# Interface swaps in a minibinder against a DUF3906 family protein

The target is a DUF3906 family protein from Bacillota, possibly a single domain of it, and the binder is an 86-residue minibinder.

Target sequence: MGRESTMKPDYRILAYITREKERVLTSNCLTLFADSEESCKEMTVDIAKAMKADVVQLTNGDYMILRV

Starting design: GKKSKYPYEYKLKINTENYEIEVELKAKEEGKPYAEEIIELAKEIAESNSYSEMIRIIWKLLKIQPEALEKGLIDLKNFKKIIKKN

In silico complex, binder last:
Amino acid sequence: MGRESTMKPDYRILAYITREKERVLTSNCLTLFADSEESCKEMTVDIAKAMKADVVQLTNGDYMILRV
Amino acid sequence: GKKSKYPYEYKLKINTENYEIEVELKAKEEGKPYAEEIIELAKEIAESNSYSEMIRIIWKLLKIQPEALEKGLIDLKNFKKIIKKN
């Protein structure tokens, strides 16, 4: 898979953070559930900051922590 | 018969009234130390005594798990932590 600019971006998902445990049935990354938006956001920021990773919030409110 | 690419299997499931952790991963021979450490860190996350302790252990996990995956040493099937409401 690509590691050059002529190929699609090569992302690695480090973690997924959600308020809805049923949204993730299986995972190939660390998956964290917390029952409030504030808790999910706090964990996401704390983890991403230490890992120097990017954060994406999905339209459903879930967070992904990514490393390129 | 055909052998699995990742013959060593590791599973952890802890389910209490306060939280649940599920981890399932497989490893190549060279990946066994990574898999064993990941399982130990998952146990530590499940039993952490504070938010700060949990985050620190997650930092340790994320230093090794992505590397093991990137090198093809392990195959992660599931890693979930669910906090149940008290």
């Amino acid at each position: 898979m690509g590691r050059e600019s002529t190929m699609k971006p090569d992302y690695r998902i480090l973690a997924y953070i959600t308020r809805e445990k049923e949204r993730v049935l299986t995972s190939n990354c660390l998956t964290l559930f917390a029952d409030s938006e504030e808790s999910c956001k706090e964990m996401t920021v704390d983890i991403a900051k230490a890992m120097k990773a990017d954060v994406v919030q999905l339209t459903n409110g879930d967070y992904m922590i990514l490393r390129v | 018969g055909k052998k699995s690419k990742y013959p060593y299997e590791y599973k952890l499931k802890i389910n209490t009234e306060n939280y649940e952790i599920e981890v399932e991963l497989k490893a190549k021979e060279e990946g066994k130390p990574y898999a064993e450490e990941i399982i130990e860190l998952a146990k530590e996350i499940a039993e952490s005594n504070s938010y700060s302790e949990m985050i620190r252990i997650i930092w340790k996990l994320l230093k090794i798990q992505p590397e093991a995956l990137e090198k093809g040493l392990i195959d992660l099937k599931n890693f979930k932590k669910i906090i149940k409401k008290n």

All structures and binding effects here are computed, and none has been tested by experiment.

The binder meets the target mainly through helix 2 and strand 3. Along the helix, Y51 rests on target E42, M43 and D46 and hydrogen-bonds to the last. Binder I55, I58, W59, L61, L62 and P66 cover a largely hydrophobic patch that includes target L14, L30, L32, I47, A50 and M51, while binder E70 forms a salt bridge with target R67. On the strand, F79 and K81 pair through their backbones with the target strand carrying T31 and F33.

Each mutant is made from, and compared with, the incumbent, meaning the best design so far. At first that is the starting design.

## 1. L62M/E70H

The short version for L62M/E70H: much worse predicted binding. In the incumbent, helix residue L62 sits against target L14, L30 and M51, and E70 pairs with target R67. Methionine is more flexible than leucine, and histidine lacks the negative charge. Either could matter, but the mutant has no reliable modelled placement from which to read new contacts.

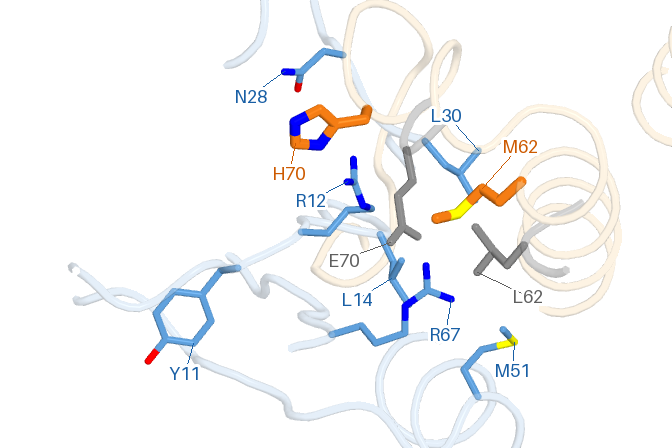
L62M/E70H overlaid on the incumbent's pose, with old side chains gray, new ones orange, and target residues, including L14, L30, M51 and R67, blue. In every panel, a dashed line is a polar contact in that particular model; a bond that most other predictions lack is treated as absent in the text.

## 2. L62K/K80Q

L62K/K80Q, applied to this binder, is predicted to yield a far looser complex, with no dependable binding position. Binder K80, on the strand, only grazes the target around V24 and S27. The likelier cost is lysine at 62, which would bring a charge into the hydrophobic patch.

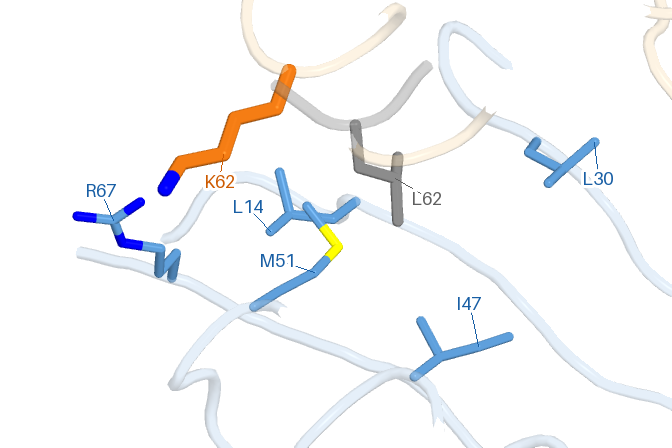
L62K with target L14, L30, I47, M51 and R67.

## 3. Q65S/I83M

Following Q65S/I83M, predicted affinity decreases relative to the incumbent. Helix residue Q65 lies lightly against target C29 and L30, and strand residue I83 just reaches target F33. The mutant cannot be placed with confidence, and such marginal contacts do not explain the loss.

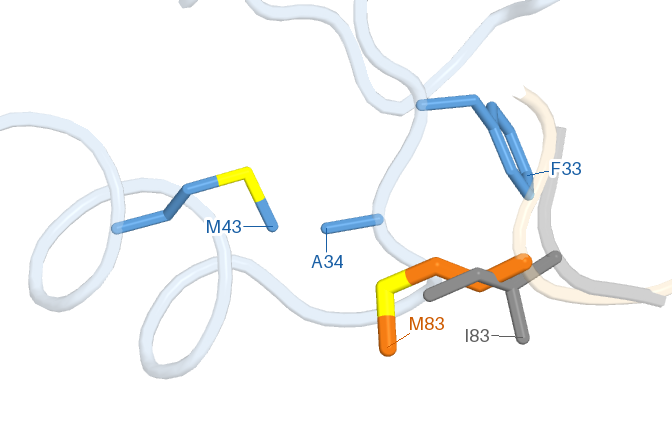
I83M with target F33, A34 and M43.

## 4. L69E/N78Q

When L69E/N78Q is introduced, the modelled complex is about as tight as before. On the binder helix, L69 brushes target R12 and N28, and glutamate keeps only the light touch on N28. On the strand, Q78 turns a faint contact with target S27 into a hydrogen bond between backbones. The pair brings no clear benefit, so the starting design stays.

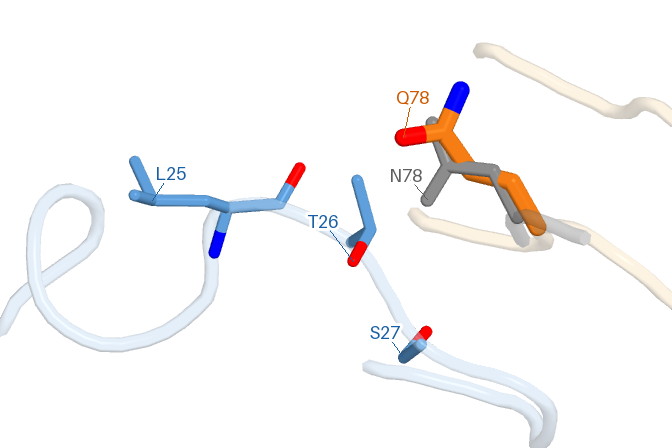
N78Q with target L25, T26 and S27.

## 5. Q65R/I82T/I83K

The short version for Q65R/I82T/I83K: binding is expected to be much worse. Binder I82 lies against target K21 and F33, whereas Q65 and I83 make only glancing contact. Making adjacent strand residues polar may remove useful cover from target F33, although the mutant's position is too uncertain to confirm this.

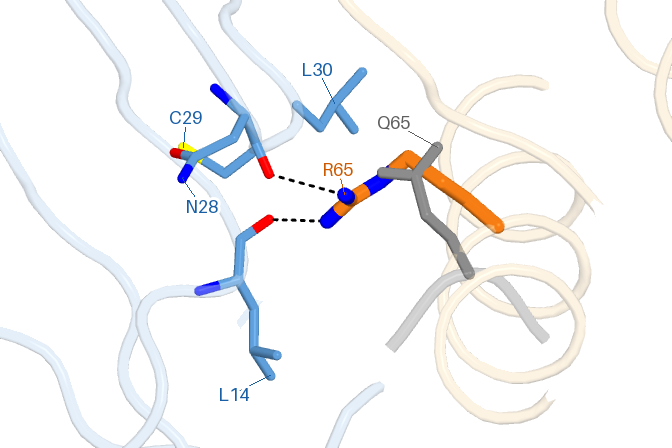
Q65R with target L14, N28, C29 and L30.

## 6. Y51N/L61F

Y51N/L61F yields a much looser predicted binder, with no settled arrangement on the target. Asparagine is probably too short to replace both the packing of binder Y51 on the target helix and its hydrogen bond to target D46. Phenylalanine also adds bulk where binder L61 meets target L30.

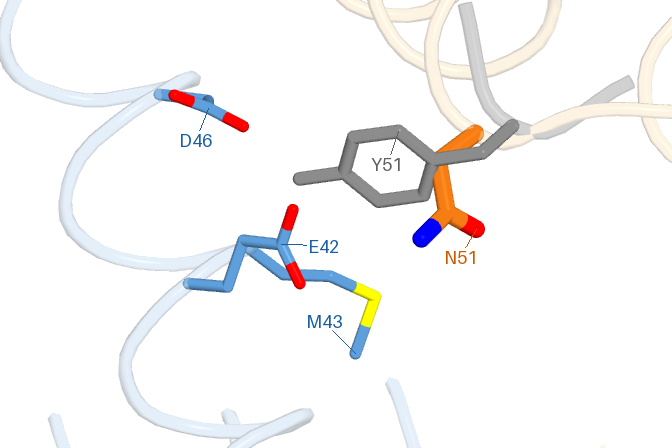
Y51N overlaid on the incumbent's pose, with target E42, M43 and D46.

## 7. Y51L/P66Y

Following Y51L/P66Y, computed affinity falls sharply, and the new contacts are unresolved. Leucine keeps binder position 51 hydrophobic but has neither ring nor hydroxyl. Further along the helix, a large tyrosine replaces the compact P66 beside target L14. Either swap could account for the drop.

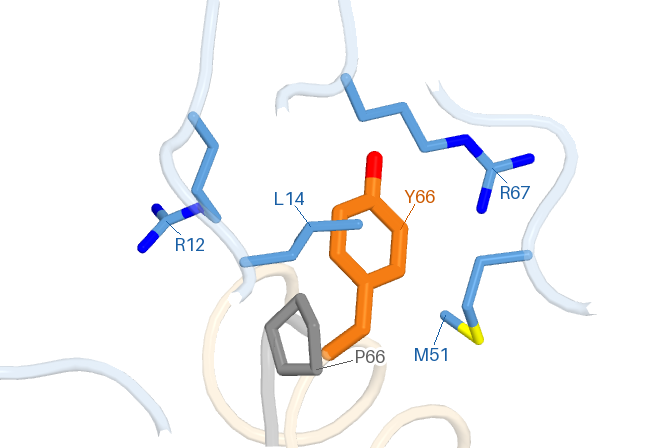
P66Y with target R12, L14, M51 and R67.

## 8. L62N/L76R/F79K

When L62N/L76R/F79K is introduced, the predicted complex is far weaker and its geometry unreliable. In the incumbent, L62 and F79 both contact target L30, from helix and strand respectively, while L76 rests on target N28 and C29. Polar or charged replacements plausibly strip the hydrophobic cover from this target loop.

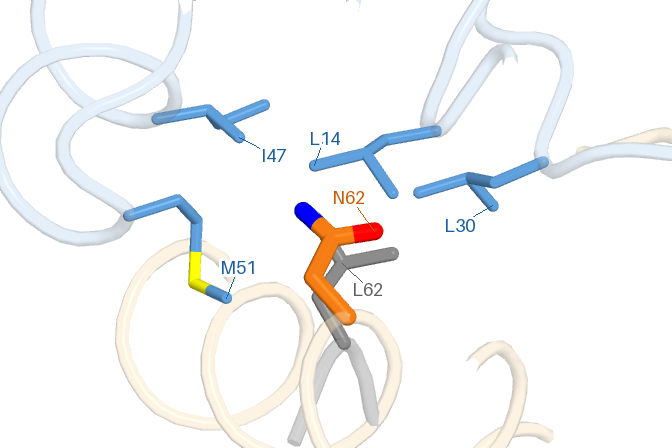
L62N overlaid on the incumbent's pose, with target L14, L30, I47 and M51.

## 9. L62I/F79Q

The short version for L62I/F79Q: much worse computed binding, with no trustworthy placement. Isoleucine keeps binder position 62 hydrophobic but branches closer to the backbone. Glutamine at 79 could still offer its backbone to target T31, but it has no ring to lay on target L30. The two effects cannot be separated.

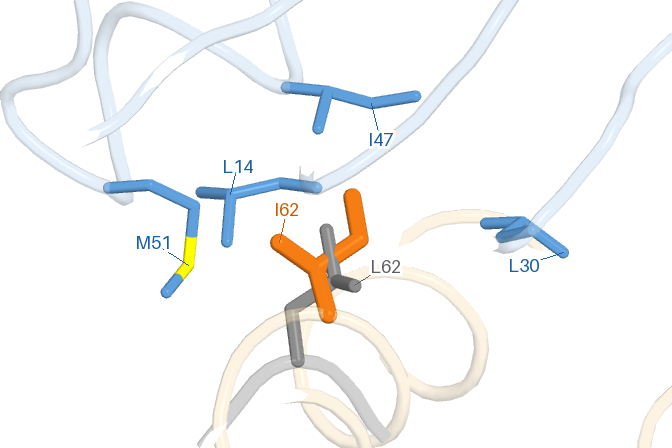
L62I overlaid on the incumbent's pose, with target L14, L30, I47 and M51.

## 10. L62F/K80N

L62F/K80N, applied to the incumbent, yields a looser predicted binder. Phenylalanine preserves the greasy character of binder L62 but may fit less well among target L14, L30 and M51. Asparagine shortens the lightly engaged binder K80 and removes its charge. The mutant's own contacts remain uncertain.

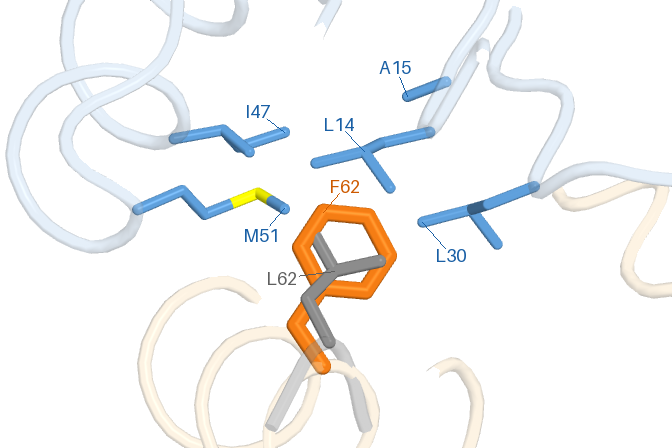
L62F with target L14, A15, L30, I47 and M51.

## 11. L62G/K80I/I82T

Following L62G/K80I/I82T, predicted affinity drops steeply, and no convincing bound position emerges. Glycine removes the side chain at binder position 62 and may destabilize the helix. Threonine at 82 offers less hydrophobic surface to target K21 and F33. Any separate effect of K80I is hidden.

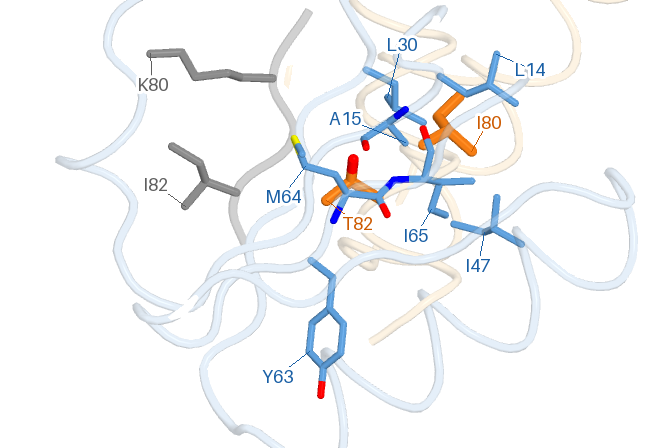
K80I/I82T overlaid on the incumbent's pose, with target residues including L14, L30, I47 and M64.

## 12. Y51Q/I55V/F79H

When Y51Q/I55V/F79H is introduced, the modelled complex is much weaker and poorly defined. The binder gives up the tyrosine ring on target M43, shortens the side chain on target D46 and I47, and puts a more polar ring where F79 meets target L30. Lost packing is a reasonable guess. The starting design remains the incumbent.

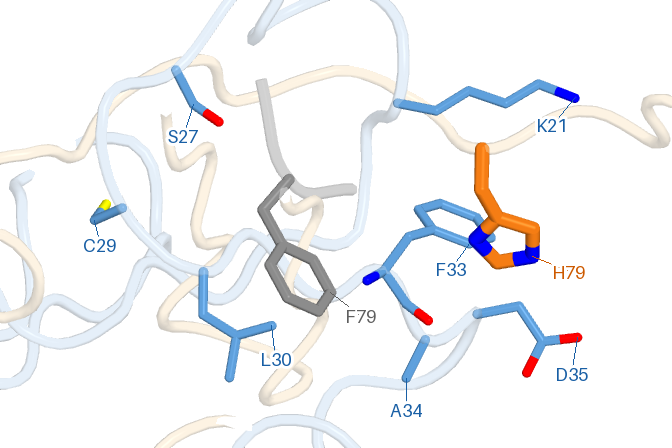
F79H overlaid on the incumbent's pose, with target residues including S27, C29, L30 and F33.

## 13. K81I/I83V

The short version for K81I/I83V: much better predicted binding. Binder I81 keeps lysine's backbone hydrogen bonds to target T31 and F33 and its contact with target L32, and now also reaches target L30. Binder position 83, which only skimmed target F33, gains a backbone hydrogen bond to it and packs against target M43.

Longer strand pairing and a more hydrophobic strand face seem to outweigh the loss of binder I58's contact with target L32 and of binder E70's salt bridge. Neither swap is tested alone, and both carry forward.

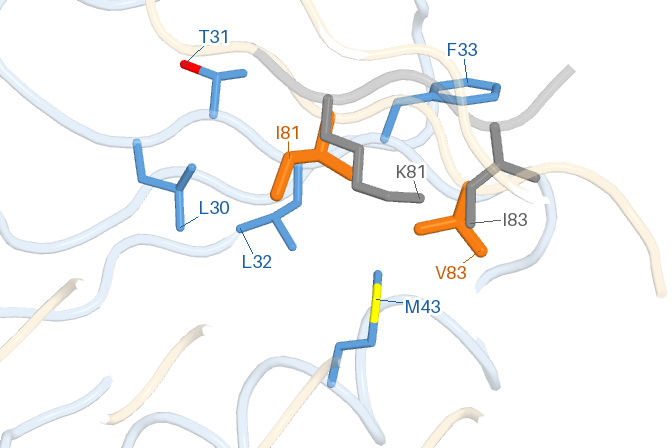
K81I/I83V with target L30, T31, L32, F33 and M43.

## 14. L69Y/F79W

L69Y/F79W, applied to the new incumbent, is predicted to yield a looser binder. Binder Y69 rests on target N28, as leucine does in the incumbent. Binder W79 keeps the backbone bond to target T31 and touches target C29 as well as L30, but binder L61 loses its contact with target L30. The larger ring may disturb how helix and strand share that residue.

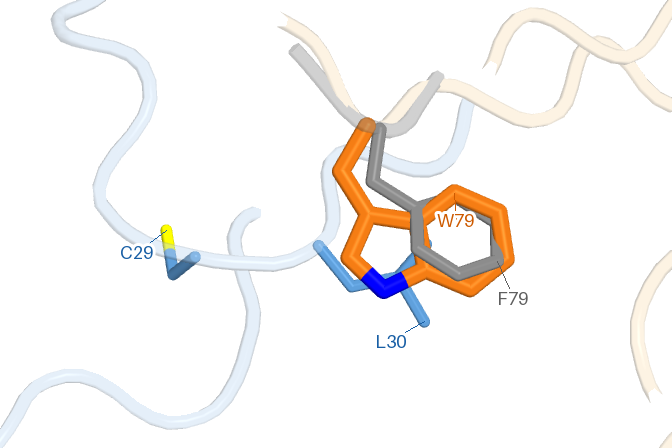
F79W with target C29 and L30.

## 15. Y51V/K63M/I81H

Following Y51V/K63M/I81H, computed affinity decreases greatly, leaving the binder's position in doubt. Valine cannot make binder Y51's hydrogen bonds to target D46 and the backbone of target E42. Histidine at 81 would put a polar ring against target L30 and L32. Both seem likelier causes than the swap at binder K63, which scarcely reaches target M51.

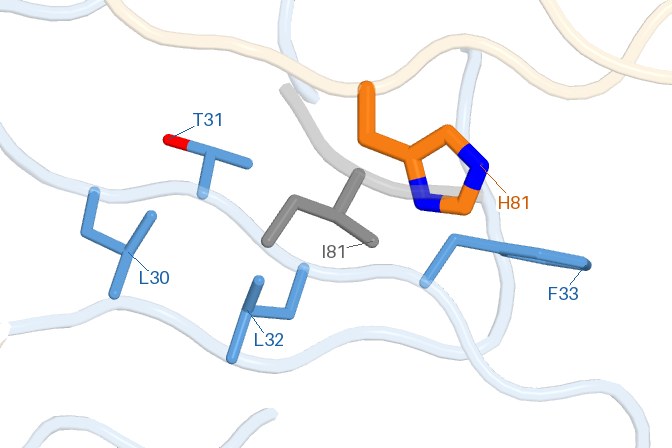
I81H with target L30, T31, L32 and F33.

## 16. W59Y/P66E/V83L

When W59Y/P66E/V83L is introduced, the predicted complex is tighter. Binder Y59 gives up tryptophan's hydrogen bond to the backbone of target D46 but covers target M51 as well as A50. Binder E66 keeps proline's contact with target L14 and adds a salt bridge to target R67. Binder L83 retains valine's contacts.

Elsewhere, binder M54, I58 and L62 gain contacts with target M43, L32 and L30 respectively, while L61 leaves target L30 and L62 leaves target L14. The new charge pair and the removal of a helical proline may both help, though no swap is isolated. All three carry forward.

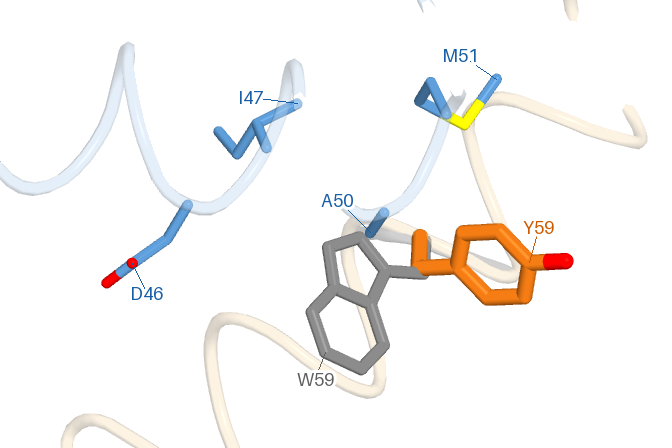
W59Y with target D46, I47, A50 and M51.

## 17. Y59V/L69F

The short version for Y59V/L69F: better expected binding. Binder V59 still contacts target A50 and M51, so this spot does not appear to need a ring. Binder position 69 trades target N28 for R12, whose flat, charged end can suit an aromatic neighbour.

Binder N78 and K80 settle onto target T26 and V24 respectively, and I55 shifts from target D46 to M43. Binder I58 loses target L32, and Q65 loses a hydrogen bond to the backbone of target L14. The gain belongs to the pair of swaps, and both enter the incumbent.

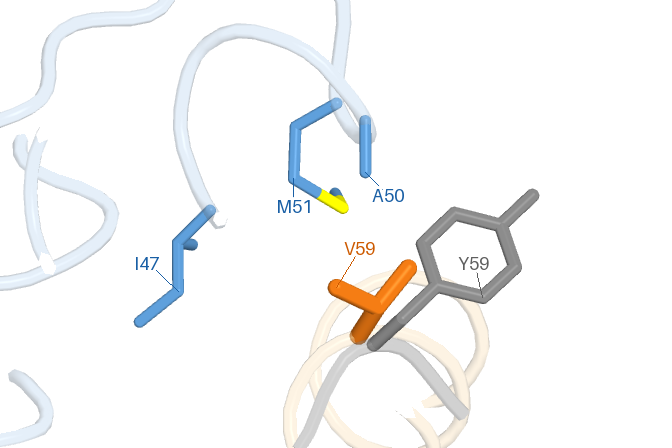
Y59V with target I47, A50 and M51.

## 18. I55V/K63E/E66H

I55V/K63E/E66H yields a far looser predicted binder. Where binder I55 packs against target M43 and I47, valine only grazes target D46 and I47. Binder H66 touches target R12 and L14 but loses the salt bridge to target R67. Binder E63 takes up that bridge while staying on target M51.

Binder V59, Q65 and F69 pick up contacts, but N78 and K80 lose packing on the target loop from V24 to T26. The relocated salt bridge apparently cannot make up for thinner packing, and the incumbent stays.

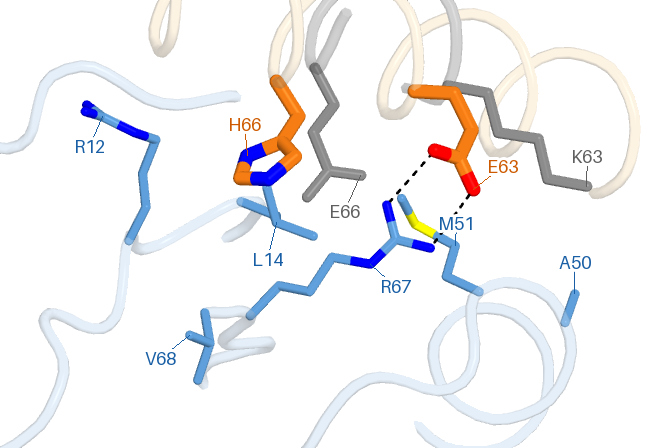
E66H/K63E with target residues including R12, L14, M51 and R67.

## The best design

The best design is mutant 17, which differs from the start by W59V/P66E/L69F/K81I/I83L. It is predicted to bind far better than the start, and its interface is modelled with confidence.

Final design: GKKSKYPYEYKLKINTENYEIEVELKAKEEGKPYAEEIIELAKEIAESNSYSEMIRIIVKLLKIQEEAFEKGLIDLKNFKIILKKN

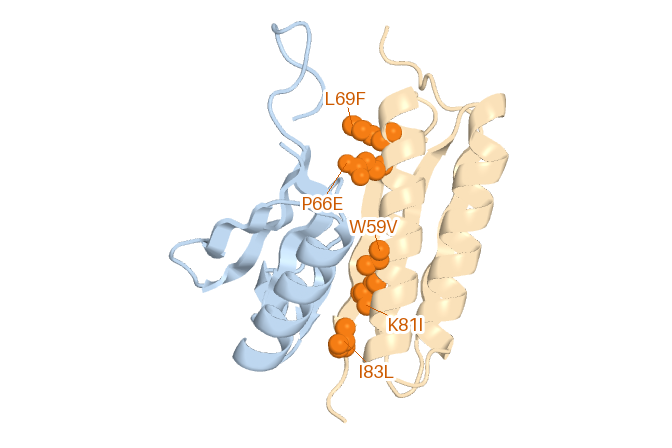
The whole final complex, with the target pale blue, the binder pale orange, and side chains that differ from the start as orange spheres.

## What this target wants from a binder

The predictions favor a binder strand that pairs with target T31 and F33 and presents hydrophobic side chains: F79 and I81 toward target L30 and L32, I82 toward target K21 and F33, and valine or leucine at 83 toward target M43.

On the binder helix, they favor tyrosine at 51 for packing and hydrogen bonding, isoleucine at 55 against target M43 and I47, and leucine at 62 against target L30 and M51. A small hydrophobic residue suffices at 59. Near the target's arginines, the best design uses glutamate at 66 for R67, and phenylalanine at 69 with glutamate at 70 for R12.

Every mutant combines swaps, so these preferences are inferences. With that caution, the predictions argue against replacing binder Y51, L62 or F79, even with other hydrophobic residues, against shortening I55, and against polar or charged side chains at binder positions 81 to 83.